Mutations in a minibinder against a Woesebacteria carrier domain-containing protein

Target sequence: MDETLNINKIKELLASQIGVEPEDIDEEDFFTEDLHMTPTDLTDFTNVLEKEGFNTAKVDFTEIETVGDLIEALFQHEELK

Starting binder sequence: SNLEERKREALNELRRENLRKVGAYKRAYREEFEKAFDERFGKLRGEMSEKAYERARKRAFHAVVRFLAKPEIEEYERKAEEIESQ

A model of the two together, with the target as the first chain:
């Protein structure tokens, strides 16, 4: 899949989840401090991502702080296959 | 419930406003910060991975932005707590 299209899709899904526009989201945004998401919000978002075809099973969420961290983690495992 | 829906809508609008206000600081200061950071720390790229360097720069910028936008962040926190307490 095209990485740019996947990044845009992830931002669209996140924006929809938290009630903002995709252009309001920056990869440097922290989920908790910038987007004001709770741990429950993050869990719900991972379920949304899986329904849309993203594989979250190998993501170490203890290492995820920003939108960019999640994007990188989601695409990192394709290189390890 | 209608009350819970109104609270969610209010929190979403507040989040949007805060994101836009903090985002304005990010846009205004990113270039200046990254130039200064790279001038001071750019030689460390030979001693660490590019990923580690970019992560450090990202975290440092985040800290600066939160410092500059502290009044806006505190306003968000106050208003969000008020909405949640309804």
């Amino acid at each position: 899949m095209d990485e740019t299209l996947n990044i845009n899709k992830i931002k669209e899904l996140l924006a929809s989840q938290i009630g903002v526009e995709p252009e309001d989201i920056d990869e440097e945004d922290f989920f908790t401090e910038d987007l004001h998401m709770t741990p429950t919000d993050l869990t719900d978002f991972t379920n949304v991502l899986e329904k849309e075809g993203f594989n979250t099973a190998k993501v170490d969420f203890t290492e995820i702080e920003t939108v960019g961290d999640l994007i990188e983690a989601l695409f990192q495992h394709e290189e390890l296959k | 419930s209608n009350l819970e829906e109104r609270k969610r809508e209010a929190l979403n609008e507040l989040r949007r406003e805060n994101l836009r206000k903090v985002g304005a600081y990010k846009r205004a200061y990113r270039e200046e910060f990254e130039k200064a950071f790279d001038e001071r720390f750019g030689k460390l790229r030979g001693e660490m991975s590019e990923k580690a360097y970019e992560r450090a720069r990202k975290r440092a910028f985040h800290a600066v932005v939160r410092f500059l936008a502290k009044p806006e962040i505190e306003e968000y926190e106050r208003k969000a707590e008020e909405i949640e307490s309804q």

The target was a carrier domain-containing protein from Candidatus Woesebacteria, possibly a single domain of it. Its site combined nonpolar residues (Ile18, Val20, Phe30, Leu35) with many acidic ones, including Asp24, Asp26, Glu28, Asp29, Glu33, Asp34, Glu65 and Asp69. The 86-residue binder met this surface with two helices.

All structures and binding effects described here were predicted, and none was measured. Each candidate was made from the running best, initially the starting design, and its mutations were kept only if it improved on that design.

Candidate 1 carried L19F, V22I and E34R in helix 1 and was computed to be strongly unfavorable. Binder Leu19 had rested against target Val20, Asp34 and Leu35, while binder Val22 grazed the site and binder Glu34 lay near the like-charged target Glu28. No reliable complex was predicted. Phenylalanine may have crowded the leucine's niche, outweighing any relief of charge repulsion.

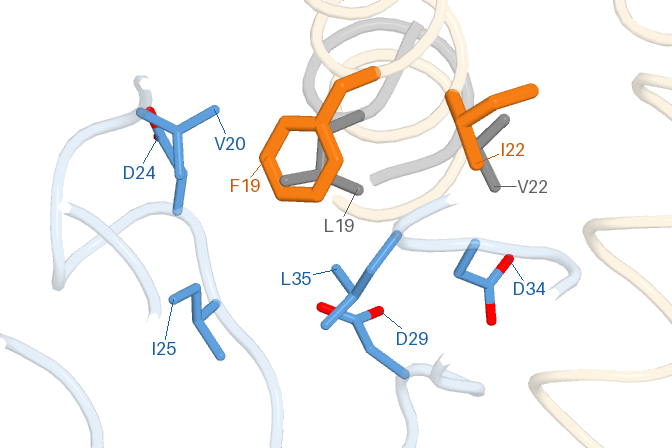
L19F and V22I near target Val20, Asp34 and Leu35, with old side chains gray, new ones orange and target residues blue. These views use one predicted model apiece and draw its polar contacts as dashes; the text follows the consensus of the predictions, so the two can differ.

Candidate 2, with R20M, K26M and E34D, was also computed to be strongly unfavorable. Binder Arg20 had formed a salt bridge with target Asp24, and binder Lys26 with target Asp29 and Asp34. The variant could not be placed with confidence, plausibly because methionine cannot pair with acids and E34D retained a negative charge.

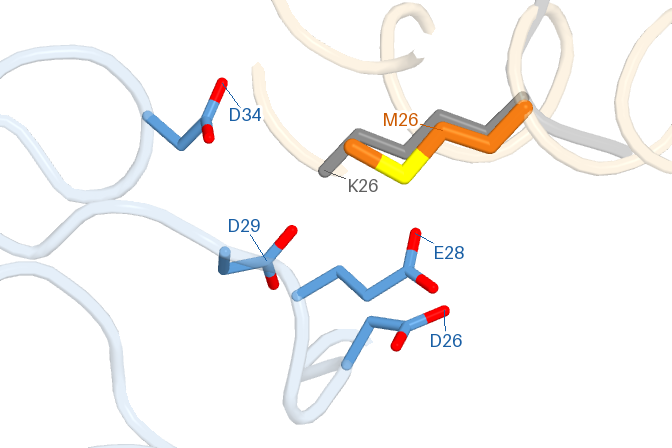
K26M overlaid on the earlier pose, near target Asp29 and Asp34.

In candidate 3, L19E and K51R were computed to be highly unfavorable. Binder Lys51, in helix 2, had only brushed target Glu72, so the likelier cause was a carboxylate replacing leucine among nonpolar and acidic target residues. The binding geometry was uncertain.

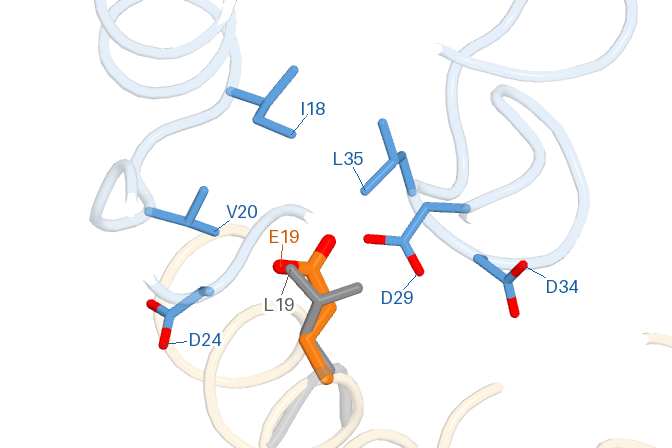
L19E overlaid on the earlier pose, near target Val20, Asp34 and Leu35.

Candidate 4 paired K58R with R59N in helix 2 and was computed to be strongly favorable. Like the lysine, binder Arg58 packed against and hydrogen-bonded to target Thr66 and paired with Asp69, but it also reached Glu65. Binder Asn59 gave up the former arginine's salt bridge to that glutamate and made little contact. The broad guanidinium at position 58 may have served both acids, although neither mutation was tested alone. This candidate became the running best.

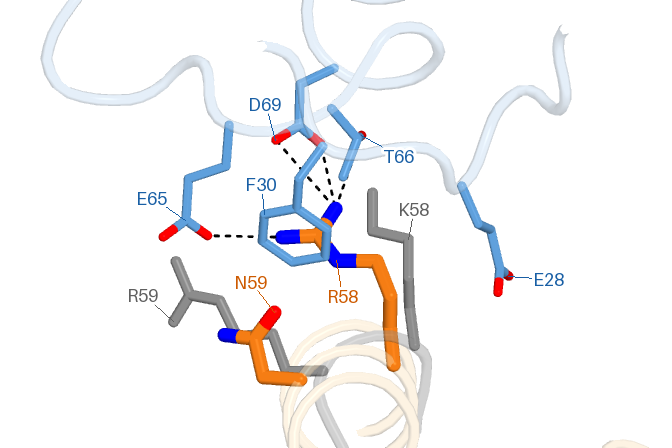
K58R and R59N with target Phe30, Glu65, Thr66 and Asp69.

Candidate 5 introduced R15M, K26R and Y76R, which together were computed to be favorable. Binder Met15 lost the arginine's hydrogen bonds to the target backbone but lay against target Val20, Leu35 and His36. Binder Arg26 kept the salt bridges to target Asp29 and Asp34, added Asp26, and hydrogen-bonded to the Glu28 backbone. Binder Arg76 lost the tyrosine's contact with target His36, while binder Asn12 gained a hydrogen bond to the backbone of target Gly19. Fuller engagement of the acidic loop may have outweighed the losses. All three mutations entered the running best.

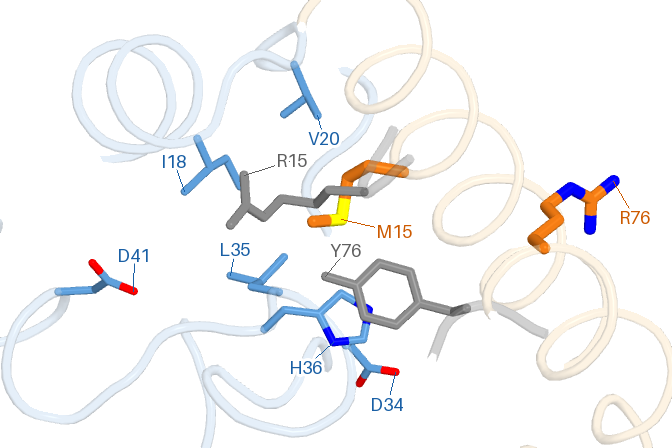
R15M and Y76R with target Ile18, Val20, Leu35 and His36.

For candidate 6, the effect of R26N, R58P and F61Y was computed to be strongly unfavorable. Binder Phe61 had scarcely met target Glu28, whereas each arginine had joined a cluster of target acids. No dependable pose emerged, probably because those charges were gone and proline can disrupt a helix.

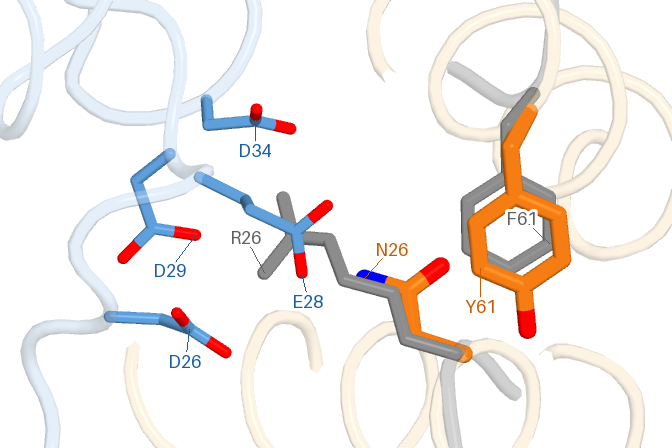
R26N and F61Y overlaid on the earlier pose, near target Asp26, Glu28, Asp29 and Asp34.

Candidate 7 combined the reversions M15R and R26K with R55K and was computed to be markedly unfavorable. Binder Arg15 recovered backbone hydrogen bonds, but binder Lys26 lost target Asp34 and the Glu28 backbone. Binder Arg55 had engaged target Glu65, Asp69 and the Glu63 backbone, whereas lysine there merely grazed Asp69. Lysine apparently supplied the charge without arginine's reach and hydrogen-bonding capacity.

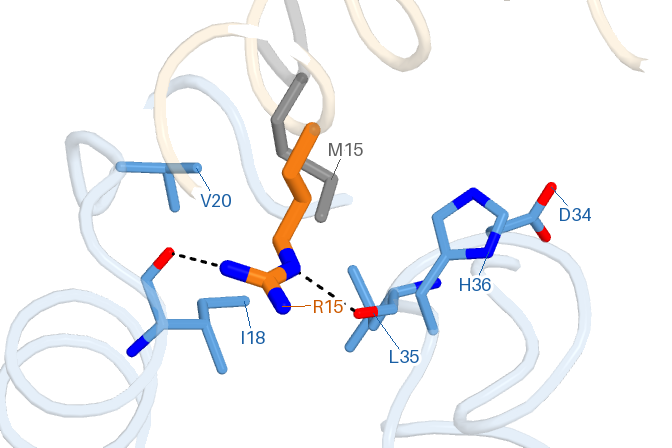
M15R with target Ile18, Val20, Leu35 and His36.

R16E, L19A and R30H, in candidate 8, were computed to be highly unfavorable. Binder Arg16 had lain along target Val20 and Glu21 and paired with Asp24, and binder Arg30 had paired with target Glu28. The complex was not confidently modelled. Charge reversal, reduced packing at position 19 and a mostly neutral histidine could each have contributed.

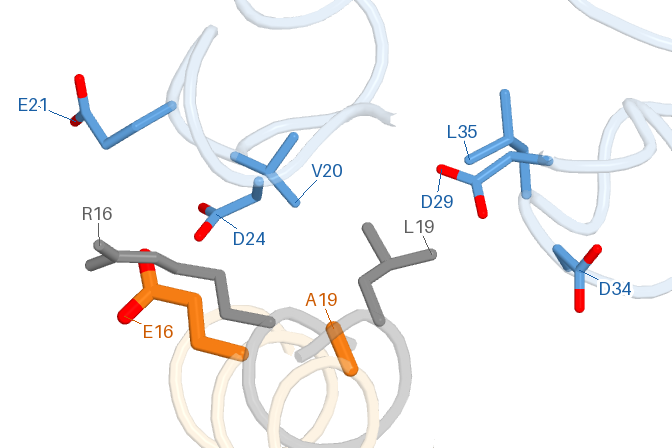
L19A and R16E overlaid on the earlier pose, near target Val20, Glu21, Asp24 and Leu35.

Candidate 9 contained R16K and R26K and was computed to be strongly unfavorable despite preserving charge. Binder Lys16 still touched target Val20 but lost Glu21 and the Asp24 salt bridge. Binder Lys26 paired with target Asp26, Glu28 and Asp29 but missed Asp34 and the backbone hydrogen bond. This suggested that side-chain shape mattered as well as charge.

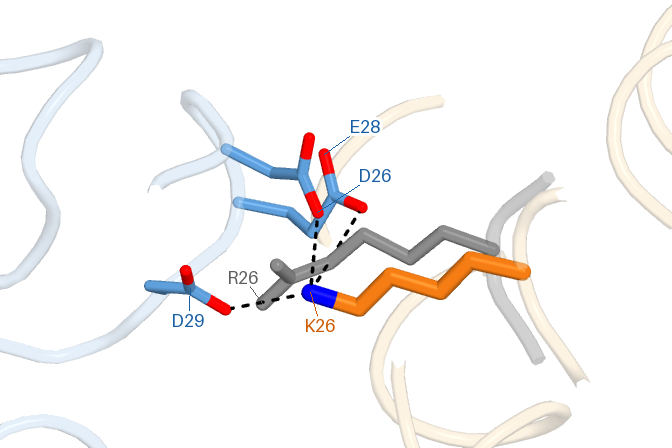
R26K with target Asp26, Glu28 and Asp29, the old binder overlaid on the new pose.

With R26K, R55N and R66K, candidate 10 was computed to be markedly unfavorable. Binder Lys26 retained only target Asp29, and binder Asn55 made no persistent contact. Binder Arg66 had bonded to the backbone of target Glu33 and paired with Asp34, while its replacement hardly reached Glu33. The penalty probably reflected losses along both helices.

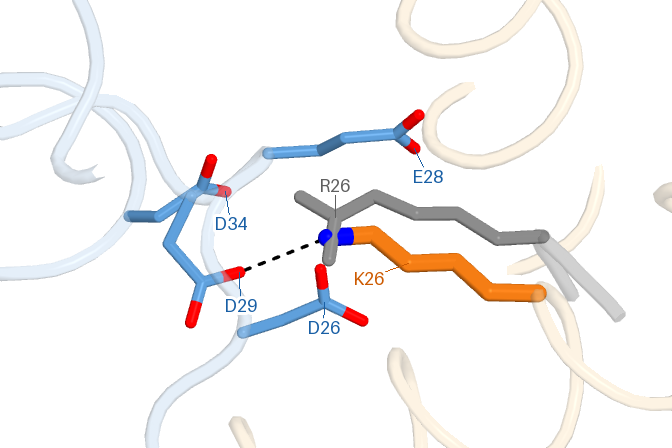
R26K with target Asp26, Glu28, Asp29 and Asp34.

Candidate 11 carried M15Q, R16S and R66A, a set computed to be strongly unfavorable. It put a polar amide where methionine had covered target Val20 and Leu35, and removed the arginines paired with target Asp24 and Asp34. Without a trustworthy pose, these effects could not be separated.

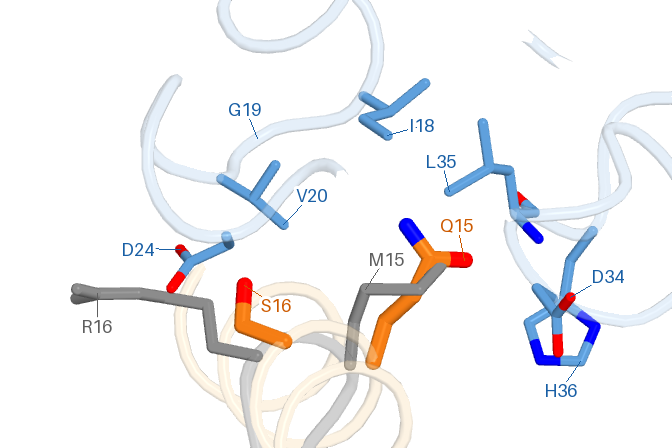
R16S and M15Q overlaid on the earlier pose, near target Val20, Asp24, Leu35 and His36.

In candidate 12, R26K and H62M were computed to be unfavorable. Binder Lys26 again lost target Asp34 and the Glu28 backbone bond. Binder Met62, in helix 2, preserved the histidine's packing against target Phe30 but not its hydrogen bond to Glu33. The contacts did not explain why the penalty was smaller than in the preceding R26K candidates.

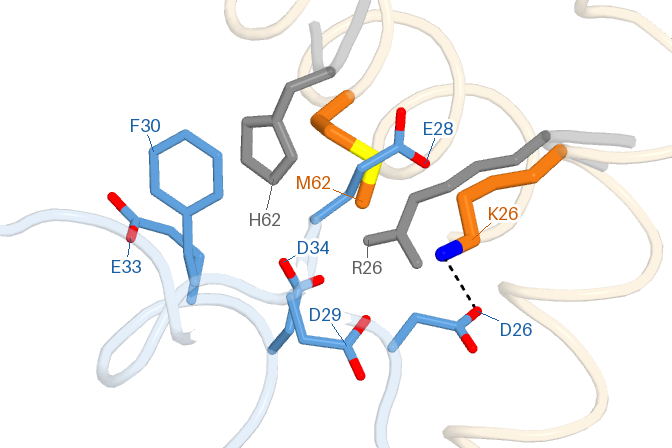
R26K and H62M with target Glu28, Phe30, Glu33 and Asp34.

Candidate 13 joined H62M to E77V and was computed to be highly unfavorable. Binder Glu77 had only skimmed target His36, yet no reliable complex was obtained. Losing the hydrogen bond to target Glu33 may have contributed, but binder Met62 had allowed a defined pose in candidate 12, leaving the severity unexplained.

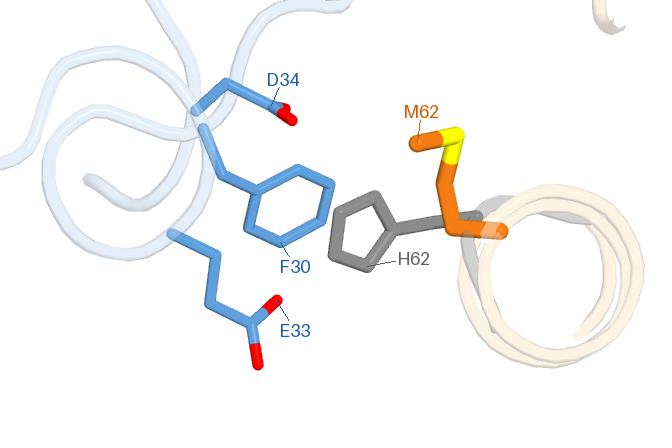
H62M overlaid on the earlier pose, near target Phe30, Glu33 and Asp34.

The combination of R26K and E77V in candidate 14 was computed to be strongly unfavorable. Binder Val77 had no lasting contact, and binder Lys26 lacked the bonds to target Asp34 and the Glu28 backbone. As in every R26K candidate, the hydrogen bond from binder Asn12 to target Gly19 also disappeared, suggesting a shift in how helix 1 was seated.

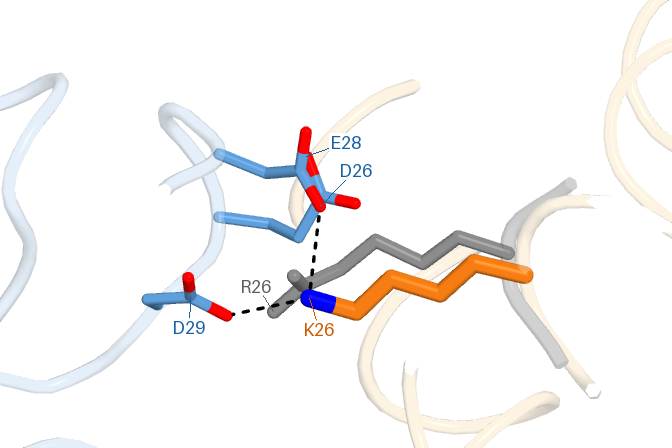
R26K near target Asp26, Glu28 and Asp29, with the old binder superposed on the new pose.

Candidate 15, bearing H62L and E77K, was computed to be markedly unfavorable. Its placement was uncertain. Leucine could not reproduce the histidine's hydrogen bond to target Glu33, although the charge reversal at peripheral binder position 77 may also have mattered.

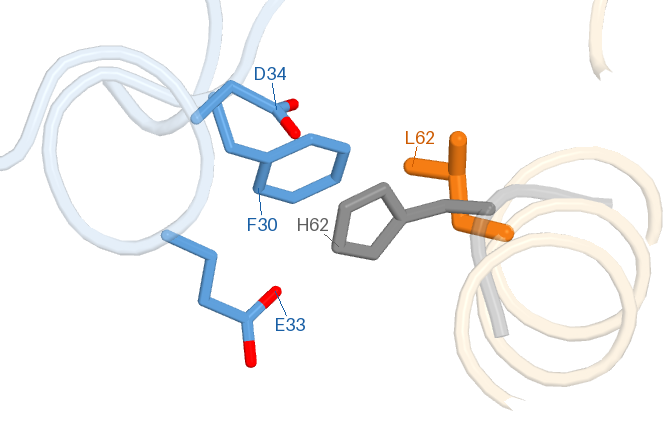
H62L overlaid on the earlier pose, near target Phe30, Glu33 and Asp34.

Candidate 16 introduced R16H, R20N and R58Y and was computed to be strongly unfavorable. Binder Arg16 and Arg20 had shared target Asp24, and binder Arg58 had bridged target Glu65 and Asp69. No convincing pose was found, consistent with largely neutral side chains failing to hold these acids.

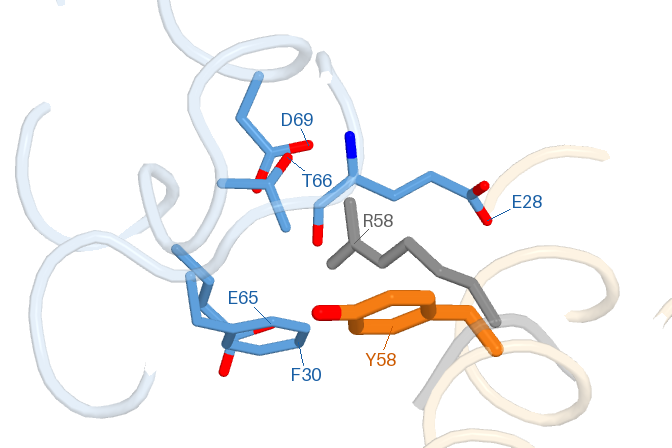
R58Y overlaid on the earlier pose, near target Glu65, Thr66 and Asp69.

The best design overall was candidate 5, containing R15M, K26R, K58R, R59N and Y76R. It was computed to be strongly favorable relative to the start, and its interface was predicted with confidence.

Final binder sequence: SNLEERKREALNELMRENLRKVGAYRRAYREEFEKAFDERFGKLRGEMSEKAYERARRNAFHAVVRFLAKPEIEERERKAEEIESQ

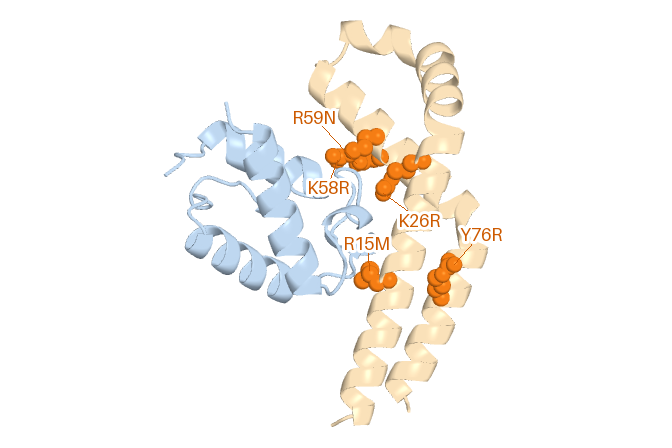
The final complex, with the target pale blue, the binder pale orange and side chains that differ from the start as orange spheres.

Overall, the predictions favored a binder that met the target's acids with arginines. In helix 1, these were Arg16 and Arg20 at target Asp24, Arg26 at target Asp26, Asp29 and Asp34, and Arg30 at target Glu28. In helix 2, they were Arg55 and Arg58 at target Glu65 and Asp69, and Arg66 at target Glu33 and Asp34. The predictions also favored medium-sized nonpolar side chains, binder Met15 and Leu19, over target Val20 and Leu35, and binder His62 for both packing on target Phe30 and hydrogen bonding to Glu33. They disfavored neutralizing the arginines or exchanging those tested for lysine, placing a bulky, tiny or charged residue at position 19, and making position 62 purely nonpolar. Because mutations always came in groups, these preferences at individual positions remained inferences.